# Side-chain requirements of a minibinder against a Bacillales 8-oxo-dGTP diphosphatase

The chosen site on 8-oxo-dGTP diphosphatase from Bacillales poses a problem of mixed chemistry. Aromatic side chains, which favor burial, lie among lysines and glutamates, which are costly to strip of water. A binder must accommodate both on a surface of strands and loops.

Target sequence: MQRVTNCILKHQNHILLLQKPSKGWYAMPGGKMEQGENIKESVIREFKEETGLYLMEPKLRGVFTMVKKEQYSLEKEWMMYTFFCDCFEGELLEQSKEGKLKWIPVEEVSNLPTAPSDKFIHQHLLHRQAILYGTFEYGADYQLTDYRFN

Starting minibinder, 73 residues: GQVYTENANLTEEQQRELFKRYMVNEEGYSAEEADAEFDSLYDFVFNEADDPFDADYDAALNRLKEVIRKGIQ

Co-folded model of the target and the binder:
């Protein structure tokens, strides 16, 4: 099962998001966990690779089972570990290979084009410190067809 | 032979067989070439891609789905 880590970095009432080129959707910087890493090592490495910024003491705030159902049983399932951070070092890259990096005012985040599950994740991570456990199920057309939290 | 529908629940082996059926019969691939293309697409979709909302993921997944569908017909 694939494992993915990502992070909301908050600074001066803004969060750092990456606008992906294909659909123009904004995403939390992150990526695939590598062999032998723990989830904290993974998110620090991926965030630095994509943004140039080193996260200082990121805190785990979400643990999600992600499911994408597809025709002919081409179903993909992965774990996503989402962190929150408000302290960093380094200089923001001018260009990321993954898309355009943008500081977004917190009050504007809910209006951005994002994956549907990100609406729930942003709402939780920006307002709560407890870990959210969840499952998100997507259909073939990237519609969120089911979700549940604990 | 086995009869499949558009809503079929398929094992990986069945996905591969339908993919190969179309590629060999209609696209002129050898069985080995069809296996190699299936492996490449499948590995990308299920192991390499880290963003299932990206165009590259979409293209690979849609290629698999379309070829399998044609293998059913």
């Amino acid at each position: 099962m694939q494992r993915v880590t990502n992070c909301i970095l908050k600074h001066q009432n803004h969060i750092l998001l990456l606008q992906k080129p294909s659909k123009g959707w904004y995403a939390m910087p992150g990526g695939k966990m590598e062999q032998g890493e723990n989830i904290k090592e993974s998110v620090i490495r991926e965030f630095k690779e994509e943004t140039g910024l080193y996260l200082m003491e990121p805190k785990l705030r979400g643990v999600f089972t992600m499911v994408k159902k597809e025709q002919y049983s081409l179903e993909k399932e992965w774990m996503m570990y989402t962190f929150f951070c408000d302290c960093f070092e380094g200089e923001l890259l001018e260009q990321s290979k993954e898309g355009k990096l943008k500081w977004i005012p917190v009050e504007e985040v809910s209006n951005l084009p994002t994956a549907p599950s990100d609406k729930f994740i942003h709402q939780h991570l920006l307002h709560r410190q407890a870990i959210l456990y969840g499952t998100f199920e997507y259909g073939a057309d990237y519609q969120l067809t089911d979700y549940r939290f604990n | 032979g086995q009869v499949y529908t558009e809503n079929a629940n398929l094992t990986e082996e069945q996905q591969r067989e339908l993919f190969k059926r179309y590629m060999v019969n209609e696209e002129g691939y050898s069985a080995e070439e069809a296996d190699a293309e299936f492996d490449s697409l499948y590995d990308f979709v299920f192991n390499e891609a880290d963003d299932p909302f990206d165009a590259d993921y979409d293209a690979a997944l849609n290629r698999l789905k379309e070829v399998i569908r044609k293998g059913i017909q």

All structures and binding effects described here are computed, not measured. Each step applies one or more mutations to the parent, the best design so far, and is judged against it. Mutated positions always belong to the binder.

## 1. Positions 46, 50, 51 and 52

The sequence containing F to E at position 46, D to W at positions 50 and 51, and P to L at position 52 is predicted to bind far more loosely. In the parent, F46 of helix 3 lies against target L74, E75 and K76. In the following loop, D50 meets target K32, D51 forms a salt bridge with target K20, and P52 rests on target W78. The variant cannot be placed reliably, so lost charge pairing and crowding are only possible causes. The parent stays.

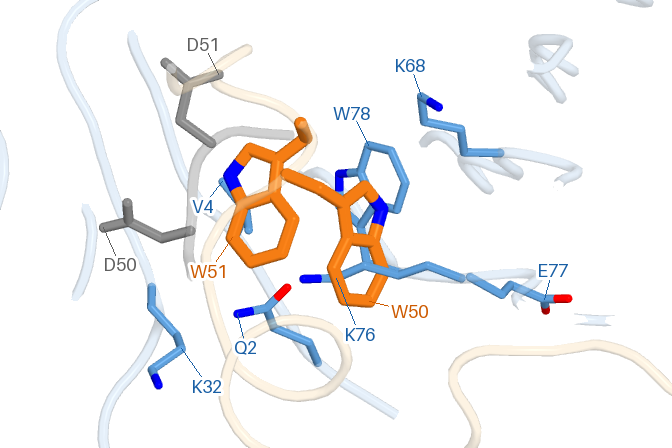
D to W at positions 50 and 51, overlaid on the parent's pose near target K32, K76 and W78, with old side chains gray, new ones orange and target residues blue. Throughout, dashed lines are the polar contacts of just the one model drawn; some don't hold up in repeat predictions, and the text doesn't count them.

## 2. Positions 7, 12, 46 and 68

For N to K at position 7, E to R at position 12, F to M at position 46 and I to M at position 68, the prediction is better binding. Positions 7 and 12, in helices 1 and 2, have no lasting target contact before or after. M46 keeps only target L74 among the former ring's partners, while M68 in helix 4 stays against target Y72, which binder E6 now also engages. This step alone cannot apportion the credit, and all four mutations are carried forward.

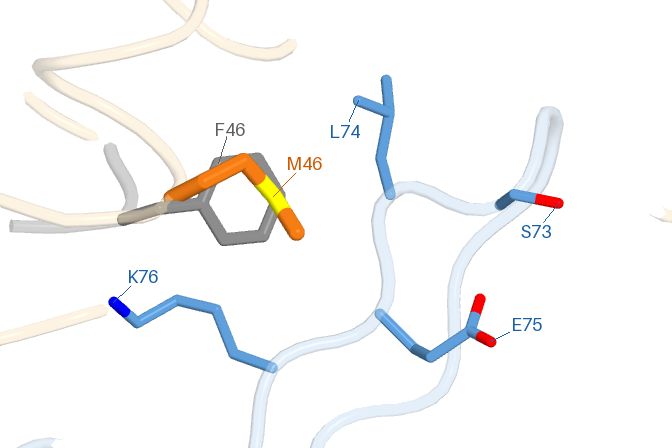
F to M at position 46, beside target S73, L74, E75 and K76.

## 3. Positions 9, 46, 53 and 65

The variant with N to R at position 9, M to W at position 46, F to V at position 53 and K to S at position 65 is expected to bind far less tightly than the parent. No dependable pose emerges, and it is discarded. It removes both the loop's F53 ring and the salt bridge from helix 4's K65 to target E70, and adds bulk beside target L74. Any of these could contribute.

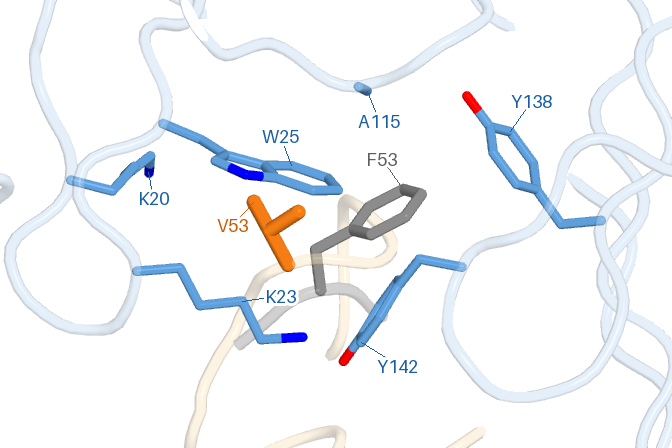
F to V at position 53, with target W25, A115, Y138 and Y142.

## 4. Position 53

When F to V at position 53 is applied alone, binding is predicted to weaken. F53 reaches from the loop to target W25, A115, Y138 and Y142, whereas valine meets only target K20 and W25. A short branched side chain probably cannot fill this largely aromatic pocket, and a new salt bridge from binder E48 to target K32 does not appear to compensate. F53 is retained.

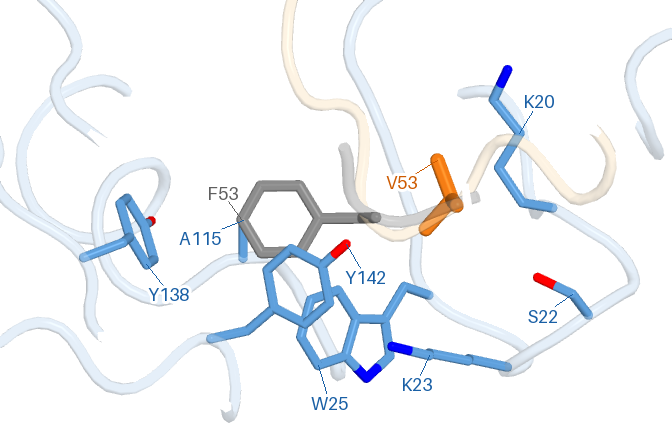
F to V at position 53, among target K20, W25, A115, Y138 and Y142.

## 5. Position 61

The variant with L to W at position 61 binds worse in the model. L61, in helix 4, sits against target E70 and L74. Tryptophan keeps these, adds target K68, E75 and K76, and hydrogen-bonds to E70, but binder Y42 and M46 both lose their packing with target L74. The indole seems to gain its contacts at the expense of more useful ones, and leucine stays.

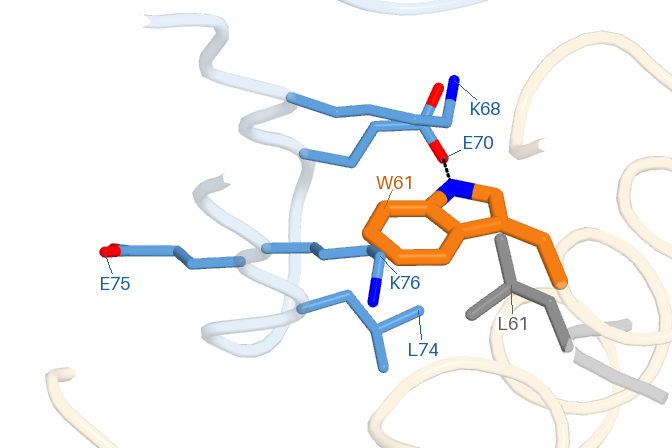
L to W at position 61, with target K68, E70, L74, E75 and K76.

## 6. Position 46

The sequence containing M to F at position 46 is predicted to bind more loosely. This reversion isolates one mutation from step 2 and supports keeping methionine. Either residue touches target L74, but with phenylalanine, binder Y42 no longer does, although new contacts form with target K23 and Y142. Flexible methionine may share the leucine with its helix 3 neighbor more easily than a rigid ring can.

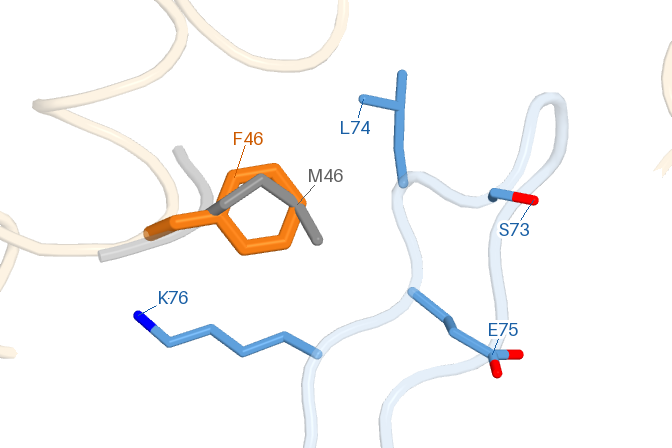
M to F at position 46, near target S73, L74, E75 and K76.

## 7. Position 9

For N to K at position 9, the computed verdict is better binding. Both residues only graze target S73 from a binder loop, so the contacts do not explain the gain. A longer-range effect of the added positive charge is conceivable. K9 becomes part of the parent.

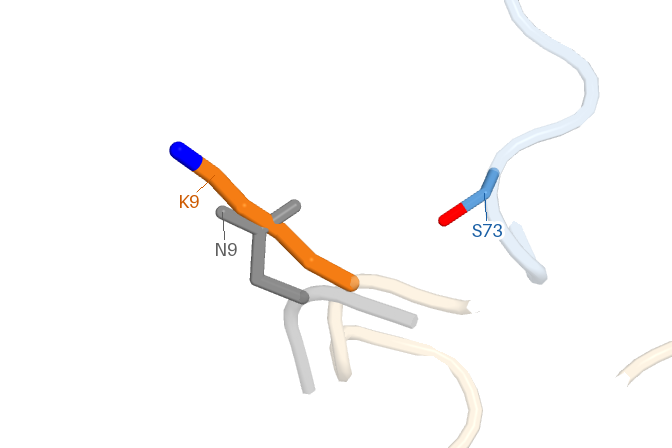
N to K at position 9, beside target S73.

## 8. Position 15

The variant with Q to Y at position 15 is expected to bind less tightly than the parent. From helix 2, Q15 hydrogen-bonds to the backbone of target Y72 and S73. Tyrosine exchanges these bonds for packing against target Y72 and L74. The loop's backbone presumably needs a well-placed polar partner more than extra nonpolar cover, and glutamine is kept.

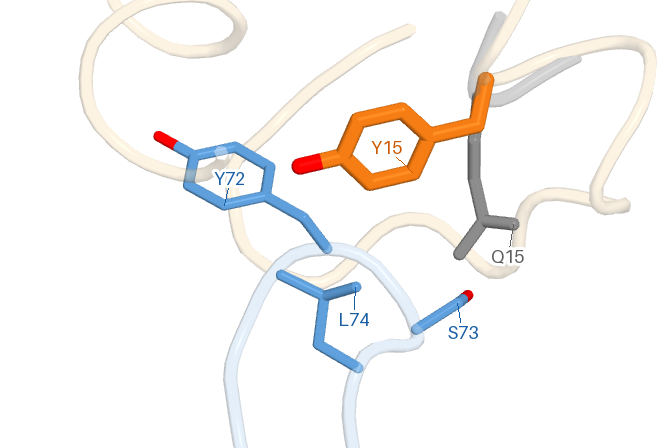
Q to Y at position 15, with target Y72, S73 and L74.

## 9. Position 52

When P to V at position 52 is applied, binding is predicted to strengthen. In the binder loop, proline rests on target W78 and makes a backbone hydrogen bond to target Y142. Valine gives up that bond but contacts target K76 as well as W78. Target K76 also gains a hydrogen bond from the M46 backbone while losing contact with binder Y57. Valine may let the loop settle more closely against these strand residues, and it is carried forward.

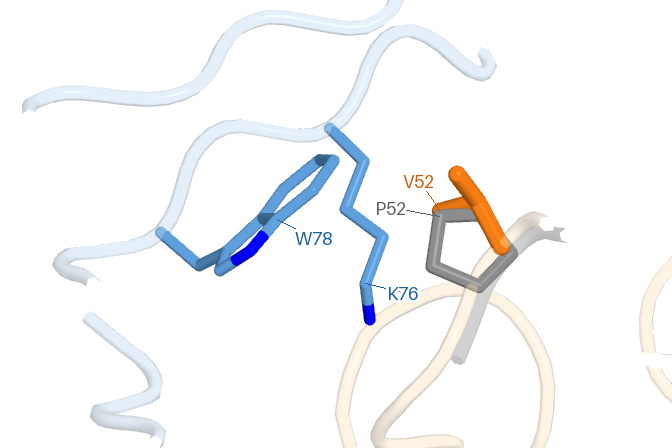
P to V at position 52, next to target K76 and W78.

## 10. Position 49

The variant with A to Y at position 49 is modelled as binding far worse. The backbone of loop residue A49 hydrogen-bonds to target Q2 and K76, an approach that may leave no room for a phenol ring. Without a trustworthy pose for the variant, crowding remains an inference. Alanine stays.

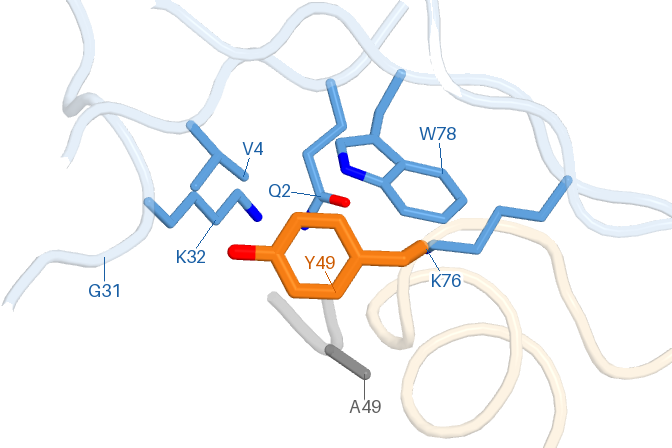
A to Y at position 49, overlaid on the parent's pose near target Q2, K32, K76 and W78.

## 11. Position 2

The sequence containing Q to S at position 2 is predicted to bind with about the same tightness. Neither residue engages the target steadily from the binder's N-terminal loop, so shortening the side chain probably has little to disturb. The parent is unchanged.

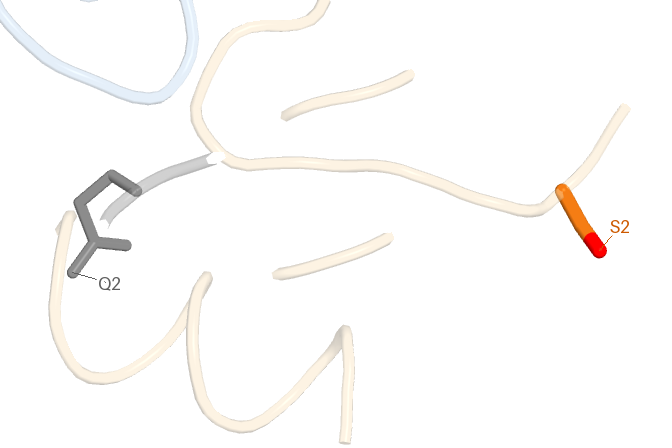
Q to S at position 2, with the parent overlaid on the new pose and no target residue close enough to draw.

## 12. Positions 49, 53, 57 and 69

For A to L at position 49, F to R at position 53, Y to F at position 57 and R to A at position 69, the prediction is far worse binding. The variant has no reliable placement and is dropped. Bulk at 49 and a charge in place of the F53 ring are plausible causes, given steps 10 and 4. In helix 4, however, Y57 meets target Y142 and R69 skims target Y72, and the effects cannot be separated.

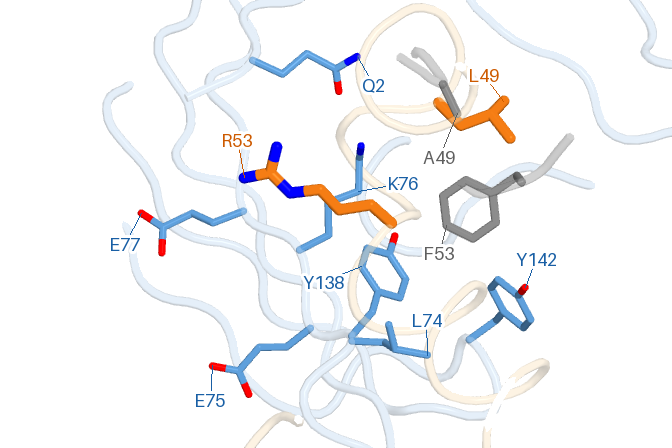
F to R at position 53 and A to L at position 49, overlaid on the parent's pose near target Q2, K76, Y138 and Y142.

## 13. Position 2

The variant with Q to V at position 2 is expected to bind about as well as the parent. Nonpolar valine, like glutamine and serine, finds no stable partner on the target, which suggests that this position lies outside the interface. The mutation is not adopted.

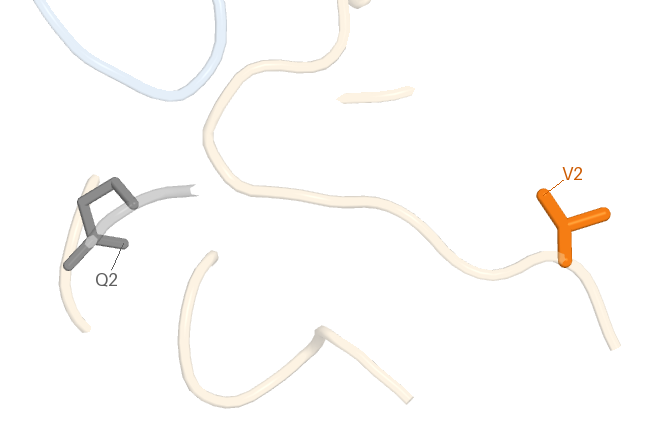
Q to V at position 2, with the parent overlaid on the new pose and no target residue within drawing range.

## 14. Positions 2, 4, 5 and 59

When Q to L at position 2, Y to F at position 4, T to S at position 5 and A to K at position 59 are applied, predicted binding is essentially unchanged. Y4 and T5 of helix 1 brush target Y72, and their replacements lose this apparently dispensable contact. Position 2 and position 59, in helix 4, remain without steady partners. The parent stands.

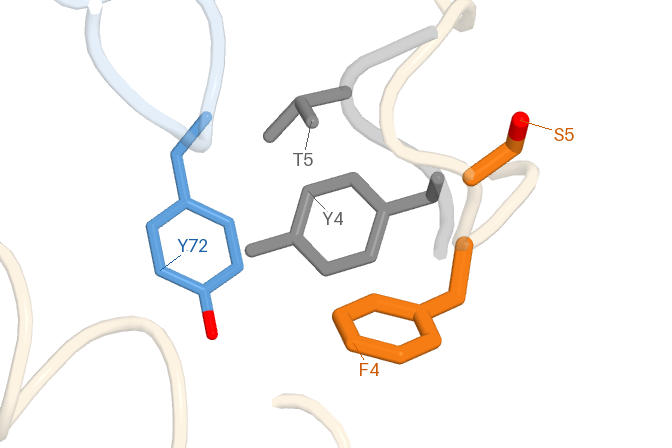
Y to F at position 4 and T to S at position 5 near target Y72, with the parent overlaid on the new pose.

## 15. Position 57

The variant with Y to M at position 57 is computed to bind far worse. Y57 in helix 4 lies against target Y142, whereas methionine only grazes target K76. The nearby loop also loses the hydrogen bond from D50 to the backbone of target K32 and the salt bridge from D54 to target K20, though some new contacts appear. The ring may therefore both cover Y142 and brace the loop. Tyrosine is retained.

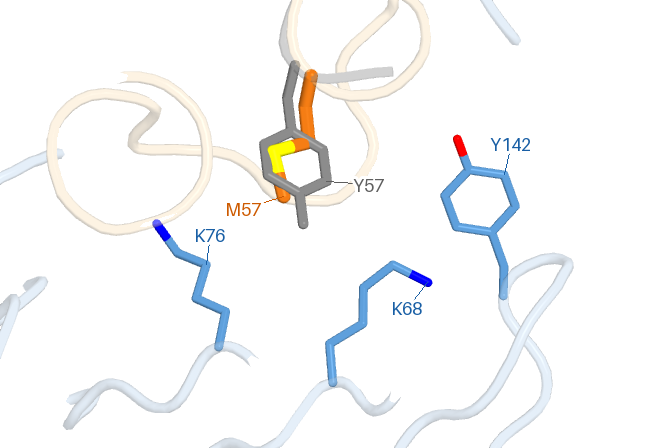
Y to M at position 57, with target K68, K76 and Y142.

## 16. Position 49

The sequence containing A to P at position 49 is predicted to bind more loosely. The backbone hydrogen bond to target K76 survives, but that to target Q2 disappears, as does the salt bridge from binder D51 to target K20. Proline lacks an amide hydrogen and restricts the backbone, either of which could unsettle the loop. Alanine remains.

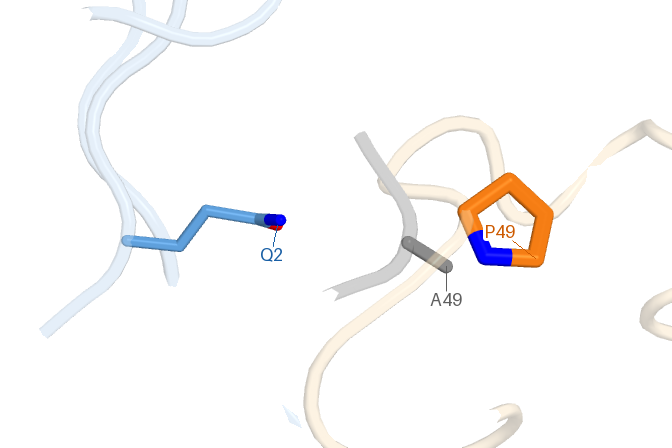
A to P at position 49, beside target Q2.

## 17. Position 10

For L to F at position 10, the prediction is little or no change. Both side chains reach from a loop to lie against target Y72, and the backbone hydrogen bond to target S73 persists. This spot seems to accept either hydrophobic residue without rewarding the larger, so leucine stays.

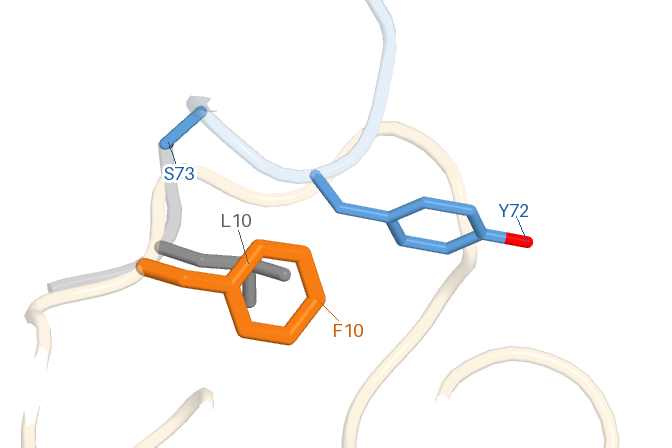
L to F at position 10, with target Y72 and S73.

## The resulting design and the target's preferences

The best design overall is the one from step 9: GQVYTEKAKLTREQQRELFKRYMVNEEGYSAEEADAEFDSLYDFVMNEADDVFDADYDAALNRLKEVMRKGIQ

It carries K7, K9, R12, M46, V52 and M68, and is predicted to bind far better than the starting design, with a confidently modelled interface.

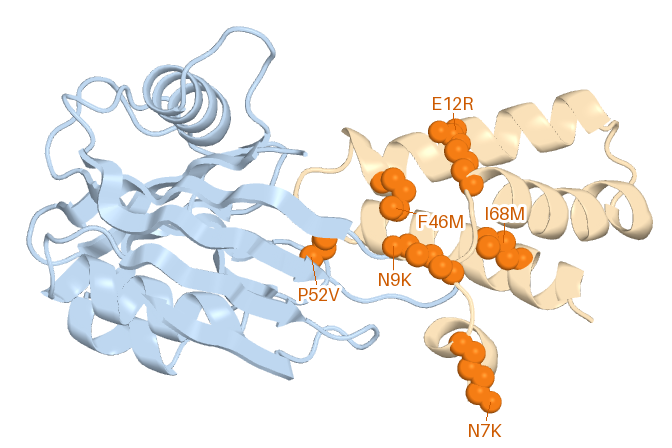
The final complex, with the target pale blue, the binder pale orange and side chains that differ from the start as orange spheres.

The predictions favor aromatic residues at binder positions 53 and 57, with F53 among target W25, A115, Y138 and Y142, and Y57 against target Y142. In the loop leading to them, they favor small alanine at 49 and valine over proline at 52. Binder D51 and D54 pair with target K20, although neither is tested alone.

Around the target loop bearing Y72 and L74, they favor hydrogen-bonding glutamine at binder position 15, flexible methionine at 46 and moderately sized leucine at 61, with either leucine or phenylalanine at 10. Lysine is preferred to asparagine at 9 for unclear reasons, while the separate contributions of K7, R12 and M68 are unknown. The mutations tried near the N-terminus, at positions 2, 4 and 5, make little difference.

The predictions disfavor removing the rings at 53 or 57, placing bulk or proline at 49, and introducing aromatic residues at 15, 46 or 61, where a ring appears to displace interactions that already suit the target.